Reading a nanobody interface with a MerR regulator, one variant at a time

The target is a MerR family transcriptional regulator from Actinomyces: MRIGDFAARAGLTARQVRHYTDTGLVPVIRLRNGYRDYDPADVERARRVHALIGVGLSCEQVRPLVGCLGSEETAVCPAARRALAARLAVVEERIESLRAIRRLLRDRLAATEPRRH

The starting binder is a nanobody: QLQLVESGGGLVQPGGSLRLSCAASGFTISSFDMAWVRQPHGKGLEYIATIRLYGGRKYYSDSVKGRFTISRDNAKNTLYLQMNSLKPEDTAMYYCARLGYPGSGSESYKGQGTQVTVSS

Predicted structure:
């Protein structure tokens, strides 16, 4: 199918699909006239690629996973699960840092509050 | 050099069967997602069957589901399409294809095709 129809089925923009294709995340067949033709079977793969990008994985992190993202199973394949777990760990560390900053700001504001009458 | 050579096409009556073969050289078909695609004269390309590298899962278009079967023989490095209950609407040039990932330098390849003509 053409990129426009493929993108519509995947719930993506043509620009997003083109980006994923150009970065090695979605496969194609190149026609004799040079146009890219997408396999309808890869619509779900494109959705899963987009979801992984959406939680902060880079294209480089997703690229080794594309083989298993085409599975019929709704569960994330083991390699993708490991990548998600690693991403979650990074997010949890950032939350802890932000909590520490929030505590420091609260303490500084409390120290500068005007006295009550 | 990479090649995909389709064979097995021909003229067949409605309701008949054909088996298409695709001999691959220069790469191992079990390492890639492989597909059969067809193009009726003057019309666009239709993906009709895909066999996945991971898990060997097979996908079929609604137009051929239940009538066509994709398979591969890794020892012969050959992809097959068994076509049963053929209809005049199945008349097309049939191509064997290896899907490519342009951003990873994995080029797509499509053979020269084999003609299938279904007519009474």
């Amino acid at each position: 199918m053409r990129i426009g129809d493929f993108a519509a089925r995947a719930g993506l923009t043509a620009r997003q699909v083109r980006h994923y294709t150009d970065t090695g995340l979605v496969p194609v067949i190149r026609l004799r006239n040079g146009y890219r033709d997408y396999d309808p079977a890869d619509v779900e793969r494109a959705r899963r690629v987009h979801a992984l990008i959406g939680v902060g994985l880079s294209c480089e992190q997703v690229r080794p996973l594309v083989g298993c993202l085409g599975s019929e199973e709704t569960a994330v394949c083991p390699a993708a699960r490991r990548a998600l777990a690693a991403r979650l760990a990074v997010v949890e560390e950032r939350i802890e840092s932000l909590r520490a900053i929030r505590r420091l700001l609260r303490d500084r504001l409390a120290a500068t509050e005007p006295r009550r009458h | 050099q990479l090649q995909l050579v389709e064979s097995g096409g021909g003229l067949v009556q409605p309701g008949g069967s054909l088996r298409l073969s695709c001999a691959a050289s220069g790469f191992t078909i079990s390492s890639f997602d492989m597909a059969w695609v067809r193009q009726p004269h003057g019309k666009g390309l239709e993906y009709i069957a895909t066999i996945r590298l991971y898990g060997g899962r097979k996908y079929y278009s609604d137009s051929v589901k239940g009538r066509f079967t994709i398979s591969r023989d890794n020892a012969k490095n050959t992809l097959y399409l068994q076509m049963n209950s053929l209809k005049p609407e199945d008349t097309a040039m049939y191509y064997c294809a290896r899907l490519g990932y342009p951003g990873s330098g994995s080029e797509s390849y499509k053979g020269q095709g084999t003609q299938v003509t279904v007519s009474s």

The site spans a strand around target I29, the loop leading into it, a charged stretch from D37 to R45, and a helix and loop from V66 to E73. The nanobody meets it with its binding loops and with framework residues such as Y47. Numbering runs sequentially along each chain, without an antibody scheme.

All structures and binding effects here come from computation, not from experiment. Each variant is built on the best design so far, the incumbent, and compared with it.

Y54E is computed to be negative for binding relative to the starting design. The nanobody's tyrosine rests against target G67 and C68, while glutamate reaches only G67, and nanobody L45 also loses touch with target D37. A broad ring probably covers this patch better than a flexible, charged side chain.

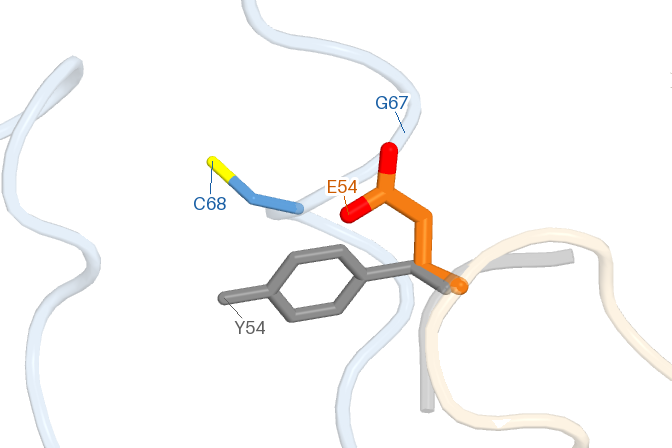
Y54E beside target G67 and C68, with the old side chain gray, the new one orange and the target's residues blue. The close-ups each come from a single predicted structure, whose polar contacts are dashed; a bond that most other predictions lack is treated as absent in the text.

The Y101K variant is predicted to be a far worse binder than the incumbent. Y101, in the nanobody's third binding loop, lies against target G24, L25, V26, P27 and V66 and hydrogen bonds to target R45. With lysine, no reliable bound structure emerges. A positive charge seems poorly suited to a mostly nonpolar niche beside an arginine.

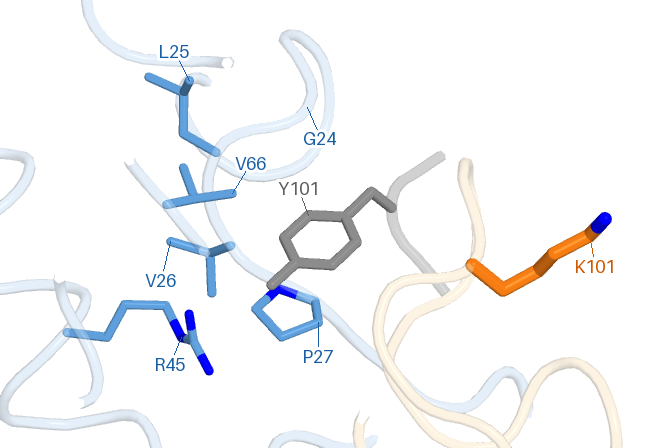
Y101K laid onto the incumbent's pose, with target G24 to P27, R45 and V66.

With R57Y and S108A together, predicted binding holds steady, and the incumbent stays. Tyrosine at 57 still touches target S71 but gives up the arginine's hydrogen bond to that backbone and its contact with target E72. Alanine at 108 stays against target I29 without the serine's bond to the target R30 backbone. Nanobody L45 also parts from target D37. None of these lost contacts appears essential.

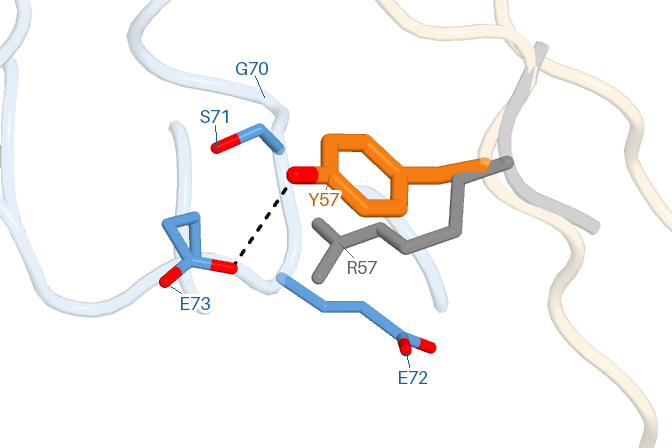
R57Y beside target G70, S71, E72 and E73.

Modelled binding strength for S104T is higher than for the incumbent, so the substitution is carried forward. Serine and threonine both merely graze target G24 and R63. Elsewhere, nanobody S108 gains a hydrogen bond to the target V28 backbone, while nanobody A97, L99 and G103 lose contacts with target I29, P27 and T21, respectively. The branched threonine may reshape the loop, but the contacts alone don't explain the gain.

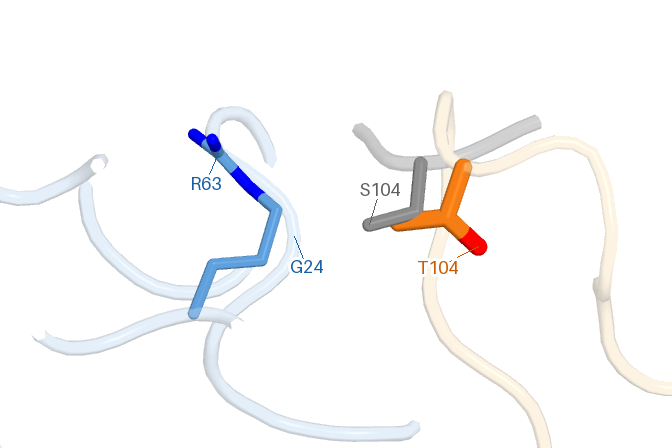
S104T near target G24 and R63.

Pairing R57K with Y101R is computed to be strongly negative for binding. In the incumbent, R57 now forms a salt bridge with target E72, and Y101 fills its niche beside target R45. The variant cannot be placed with confidence. Lysine preserves the charge at 57, so suspicion falls on another cation at 101, though the pair doesn't isolate it.

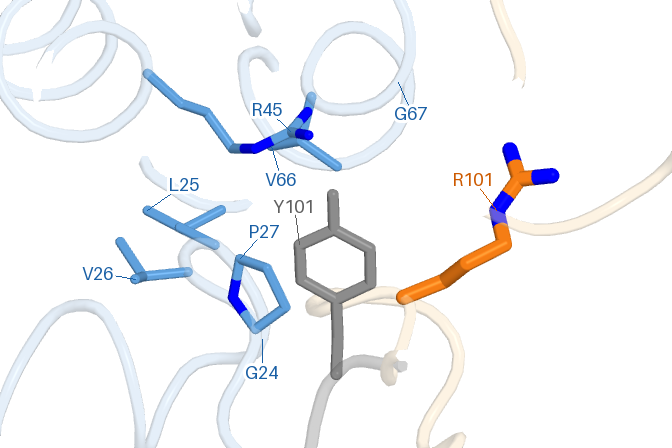
Y101R laid onto the incumbent's pose, with target G24 to P27, R45, V66 and G67.

D33W is expected to make a much poorer binder than the incumbent. D33, by the nanobody's first binding loop, forms a salt bridge with target R45 despite sitting near the like charge of target D42. Tryptophan leaves no convincing complex, which could reflect the missing charge, the added bulk or both.

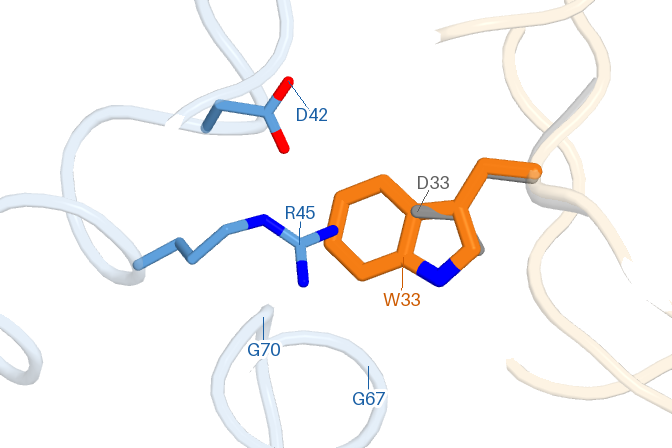
D33W laid onto the incumbent's pose, with target D42, R45, G67 and G70.

With D33Q, predicted binding deteriorates sharply. Glutamine is polar and much closer to aspartate in size, but it cannot form the salt bridge to target R45, and the bound arrangement is again uncertain. Taken together, the substitutions at 33 suggest that the negative charge matters.

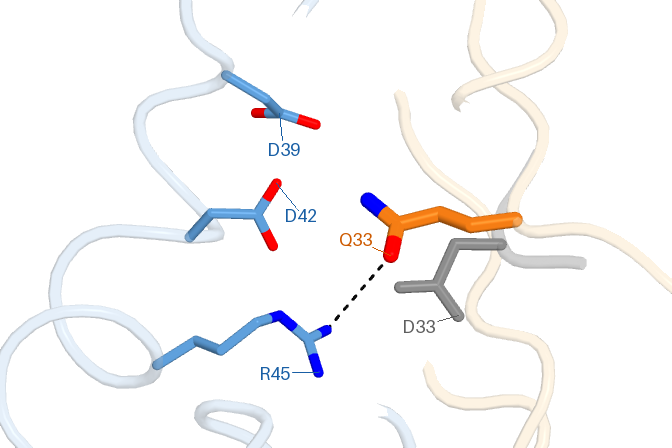
D33Q among target D39, D42 and R45.

Modelled affinity for Y54L with G100W is far lower than for the incumbent. Before the change, nanobody Y54 covers target G67 and C68, and nanobody G100 bonds backbone to backbone with target V28. Afterward there is no dependable structure to inspect. Tryptophan might obstruct that close approach, but losing the ring at 54 may also contribute.

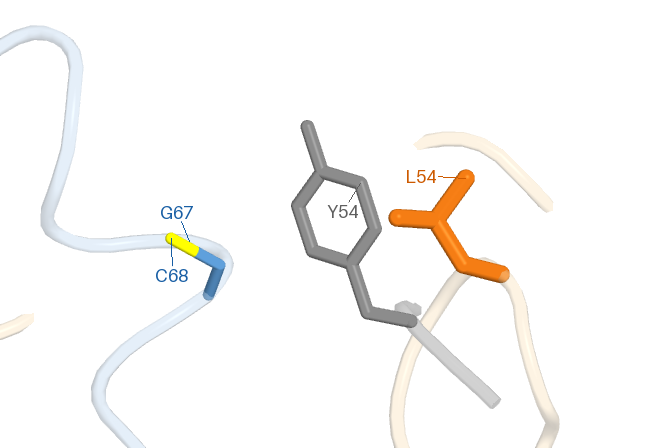
Y54L laid onto the incumbent's pose, with target G67 and C68.

L53A with S106N is computed to be positive for binding, and this variant becomes the incumbent, with S104T retained. The positions lie in the nanobody's second and third binding loops, and neither holds a steady contact with the target before or after. An effect on loop shape is possible, but the contacts offer no explanation, and neither substitution can take the credit alone.

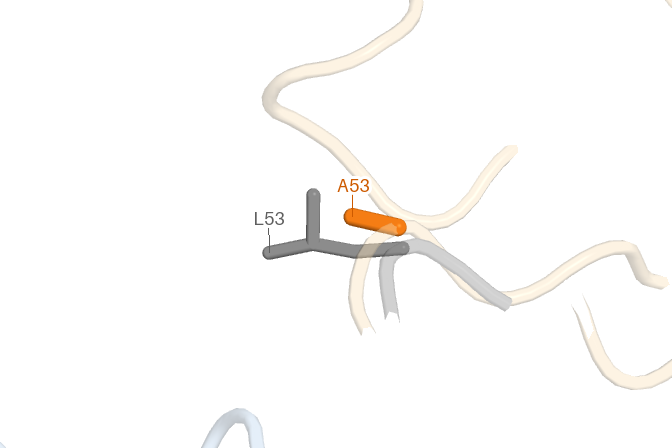
L53A, with no target residue close enough to draw.

The R52I variant is predicted to bind far less well than the incumbent. Nanobody R52 forms a salt bridge with target D42 and both touches and hydrogen bonds to target A41 and G70, using their backbones for the bonds. Isoleucine is short and nonpolar, and no clear binding mode survives. Those polar links apparently outweigh the cost of holding an arginine near target R45.

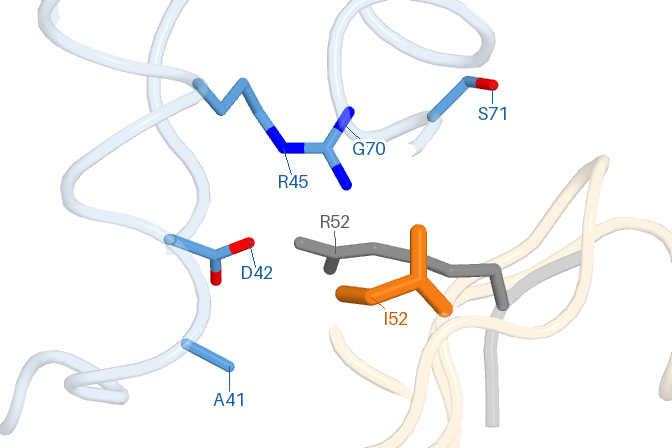
R52I among target A41, D42, R45, G70 and S71.

With A35Q and Y101L, predicted binding falls steeply. Nanobody A35 only brushes target D39, whereas nanobody Y101 spans the target loop from G24 to P27 and bonds to target R45. The variant has no trustworthy placement. Leucine keeps nonpolar character but lacks the ring and hydroxyl, and glutamine may crowd the space around 35, so either could be responsible.

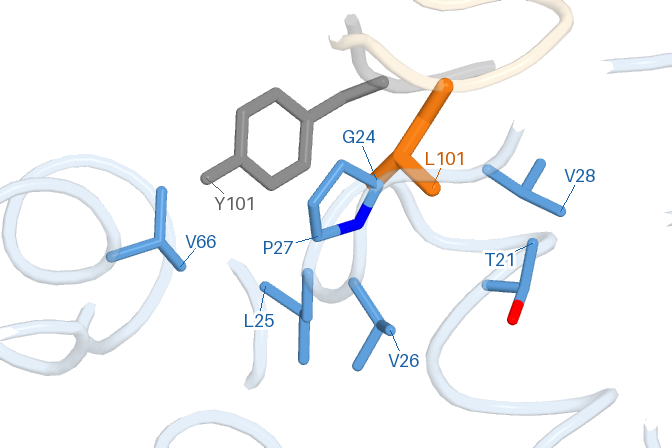
Y101L laid onto the incumbent's pose, with target T21, G24 to V28 and V66.

Modelled binding strength for K58T is about level with the incumbent's, and the substitution is not kept. Neither lysine nor threonine makes a lasting contact with the target, although the nanobody residues on either side do. Neighboring side chains in a strand point in opposite directions, which may account for the indifference.

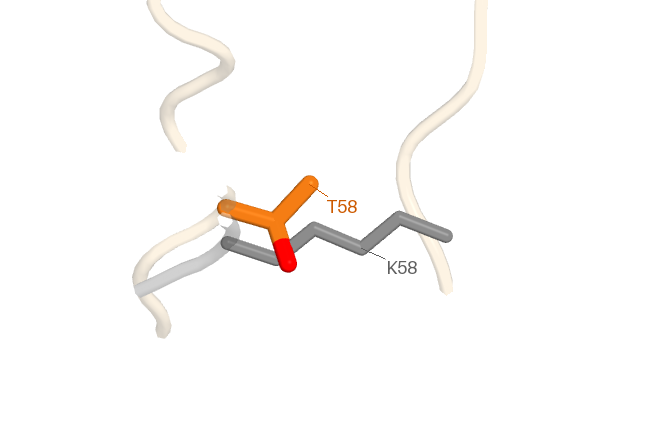
K58T, with no target residue near enough to show.

P102N is computed to be a large setback for binding. The nanobody's proline nestles against target T21 and V28, and with asparagine the complex is no longer well defined. Proline offers a nonpolar surface and restricts the backbone, so the polar, more flexible replacement may cost both packing and loop shape.

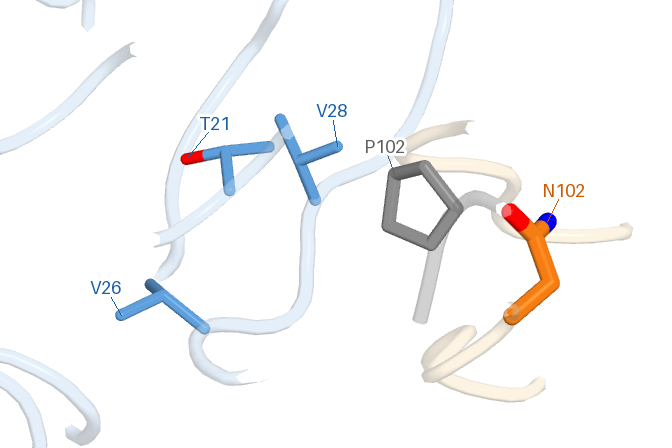
P102N laid onto the incumbent's pose, with target T21, V26 and V28.

The G55R variant is predicted to be a better binder and takes over as the incumbent. Glycine at this spot in the second binding loop has no steady target contact, while arginine reaches target E73 and forms a salt bridge. Nanobody R52 stops packing against target A41, but the new charge pair seems to more than compensate.

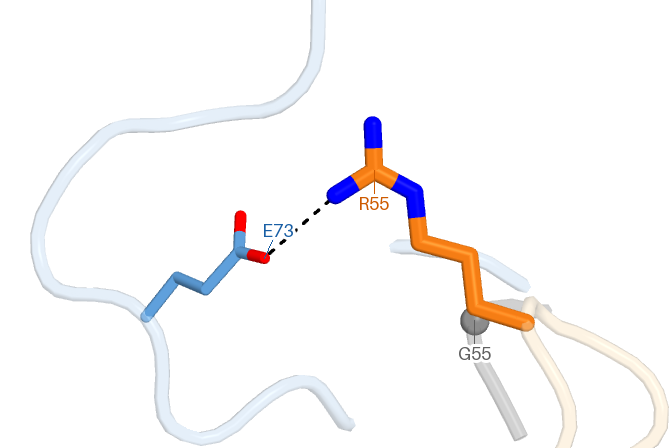
G55R beside target E73.

With P102S and S108D, predicted binding deteriorates severely. The incumbent's P102 sits against target T21, V28 and R36, and its S108 touches target I29 and bonds to the target R30 backbone. The variant finds no credible fit. It removes the proline ring and puts a charge beside the target strand, and the two effects cannot be separated.

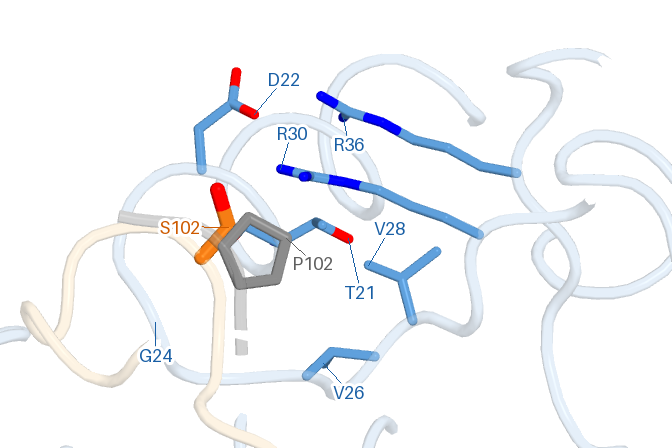
P102S with nearby target residues, including T21, V28 and R36.

Modelled affinity for S108G is roughly unchanged, so the incumbent keeps its serine. Glycine drops the hydrogen bond to target R30 and only skims target V28 to R30. Nanobody Y47 gains a hydrogen bond to target D37, nanobody L99 trades target D39 for V28, and nanobody A97 leaves target I29. The serine's contacts look dispensable, perhaps because the rest of the interface adjusts.

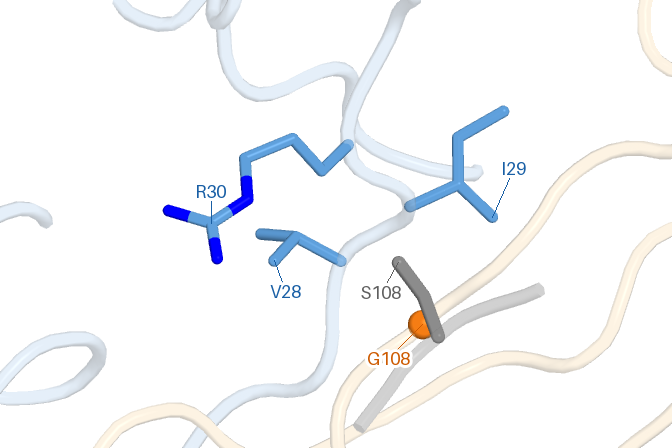
S108G beside target V28, I29 and R30.

S108N is computed to be heavily negative for binding. Where serine fits against target I29 and the R30 backbone, asparagine yields no reliable complex. Since glycine is tolerated, as is alanine alongside R57Y, losing the serine's hydrogen bond is an unlikely cause. More probably, there is room for only a small residue.

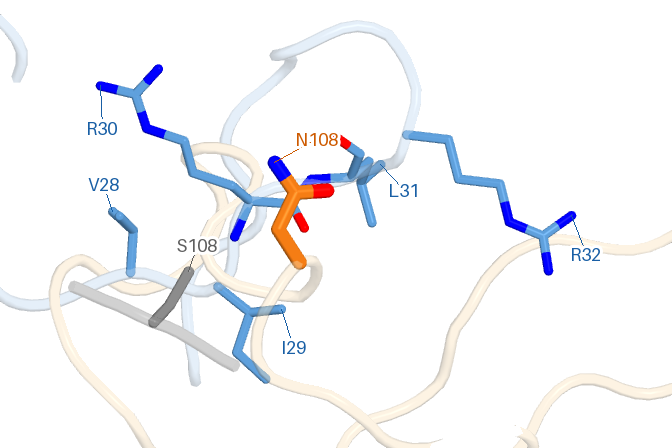
S108N laid onto the incumbent's pose, with target V28 to R32.

G100L is expected to give a far weaker binder than the incumbent. The nanobody's glycine makes a backbone hydrogen bond with target V28, and with leucine the binding geometry is unresolved. Leucine has the backbone atoms for that bond, so the likely problem is its bulk or its difficulty adopting a conformation open to glycine.

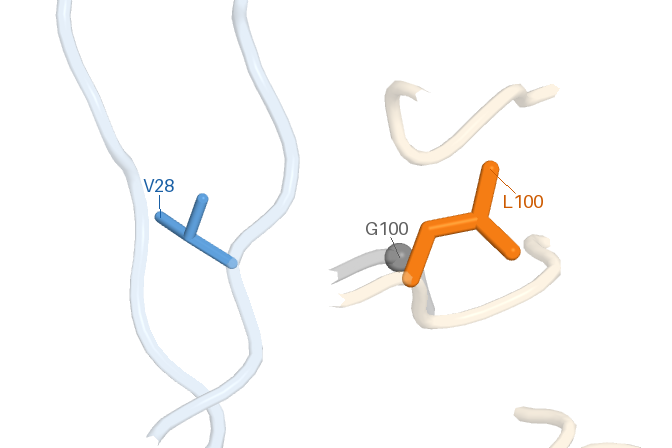
G100L beside target V28.

With R98I, predicted binding drops far below the incumbent's. Nanobody R98 makes only glancing contact with target I29, yet the isoleucine variant has no settled position on the target. Direct contacts don't account for this. The arginine sits at the base of the third binding loop and may support its shape.

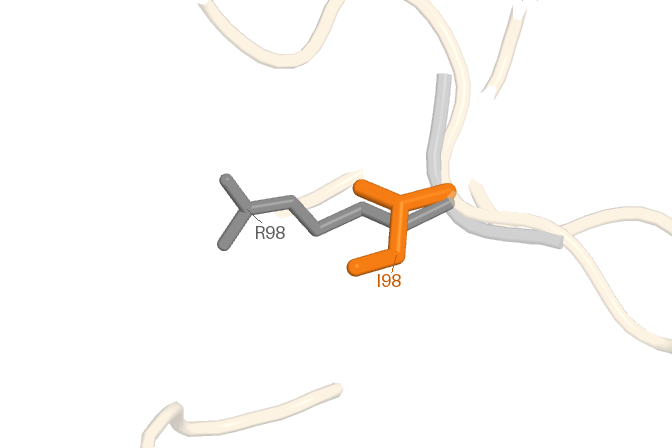
R98I laid onto the incumbent's pose, with no target residue close enough to draw.

The best design overall carries L53A, G55R, S104T and S106N, and is predicted to bind far better than the start, with a confidently modelled interface: QLQLVESGGGLVQPGGSLRLSCAASGFTISSFDMAWVRQPHGKGLEYIATIRAYRGRKYYSDSVKGRFTISRDNAKNTLYLQMNSLKPEDTAMYYCARLGYPGTGNESYKGQGTQVTVSS

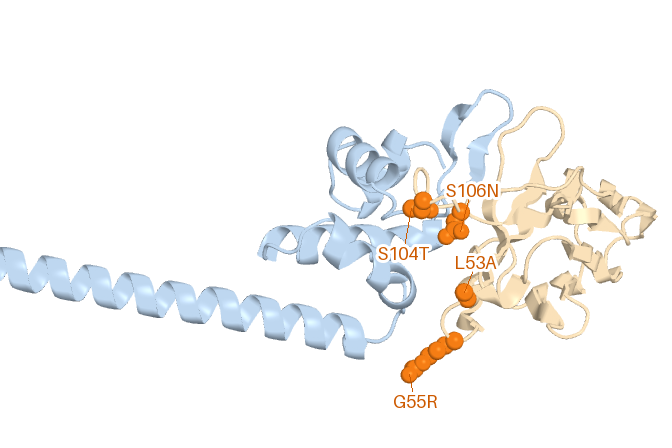
The final complex, with the target pale blue, the nanobody pale orange and the side chains that differ from the start as orange spheres.

The predictions favor a binder whose third loop fits closely along the target from T21 to R30. That means glycine at binder position 100 for the backbone pairing, tyrosine at 101 to combine nonpolar packing with a bond to target R45, proline at 102, and a small residue such as serine or glycine at 108. Binder L45, Y47, T50, Y59 and L99 add further contacts, though no variant tests them.

Across the rest of the site, the predictions favor complementary charges: binder D33 for target R45, binder R52 for target D42, and binder R55 for target E73, which binder R57 also reaches in the final design. Tyrosine is preferred to glutamate at binder position 54. Binder R98, T104 and the A53 and N106 pair are worth keeping despite little or no direct contact, while 58, and perhaps 57, can vary. The changes to avoid in the binder are removing the charge at 33 or 52, placing a positive charge at 101, trading the proline at 102 for a polar residue, and adding bulk at 100 or 108.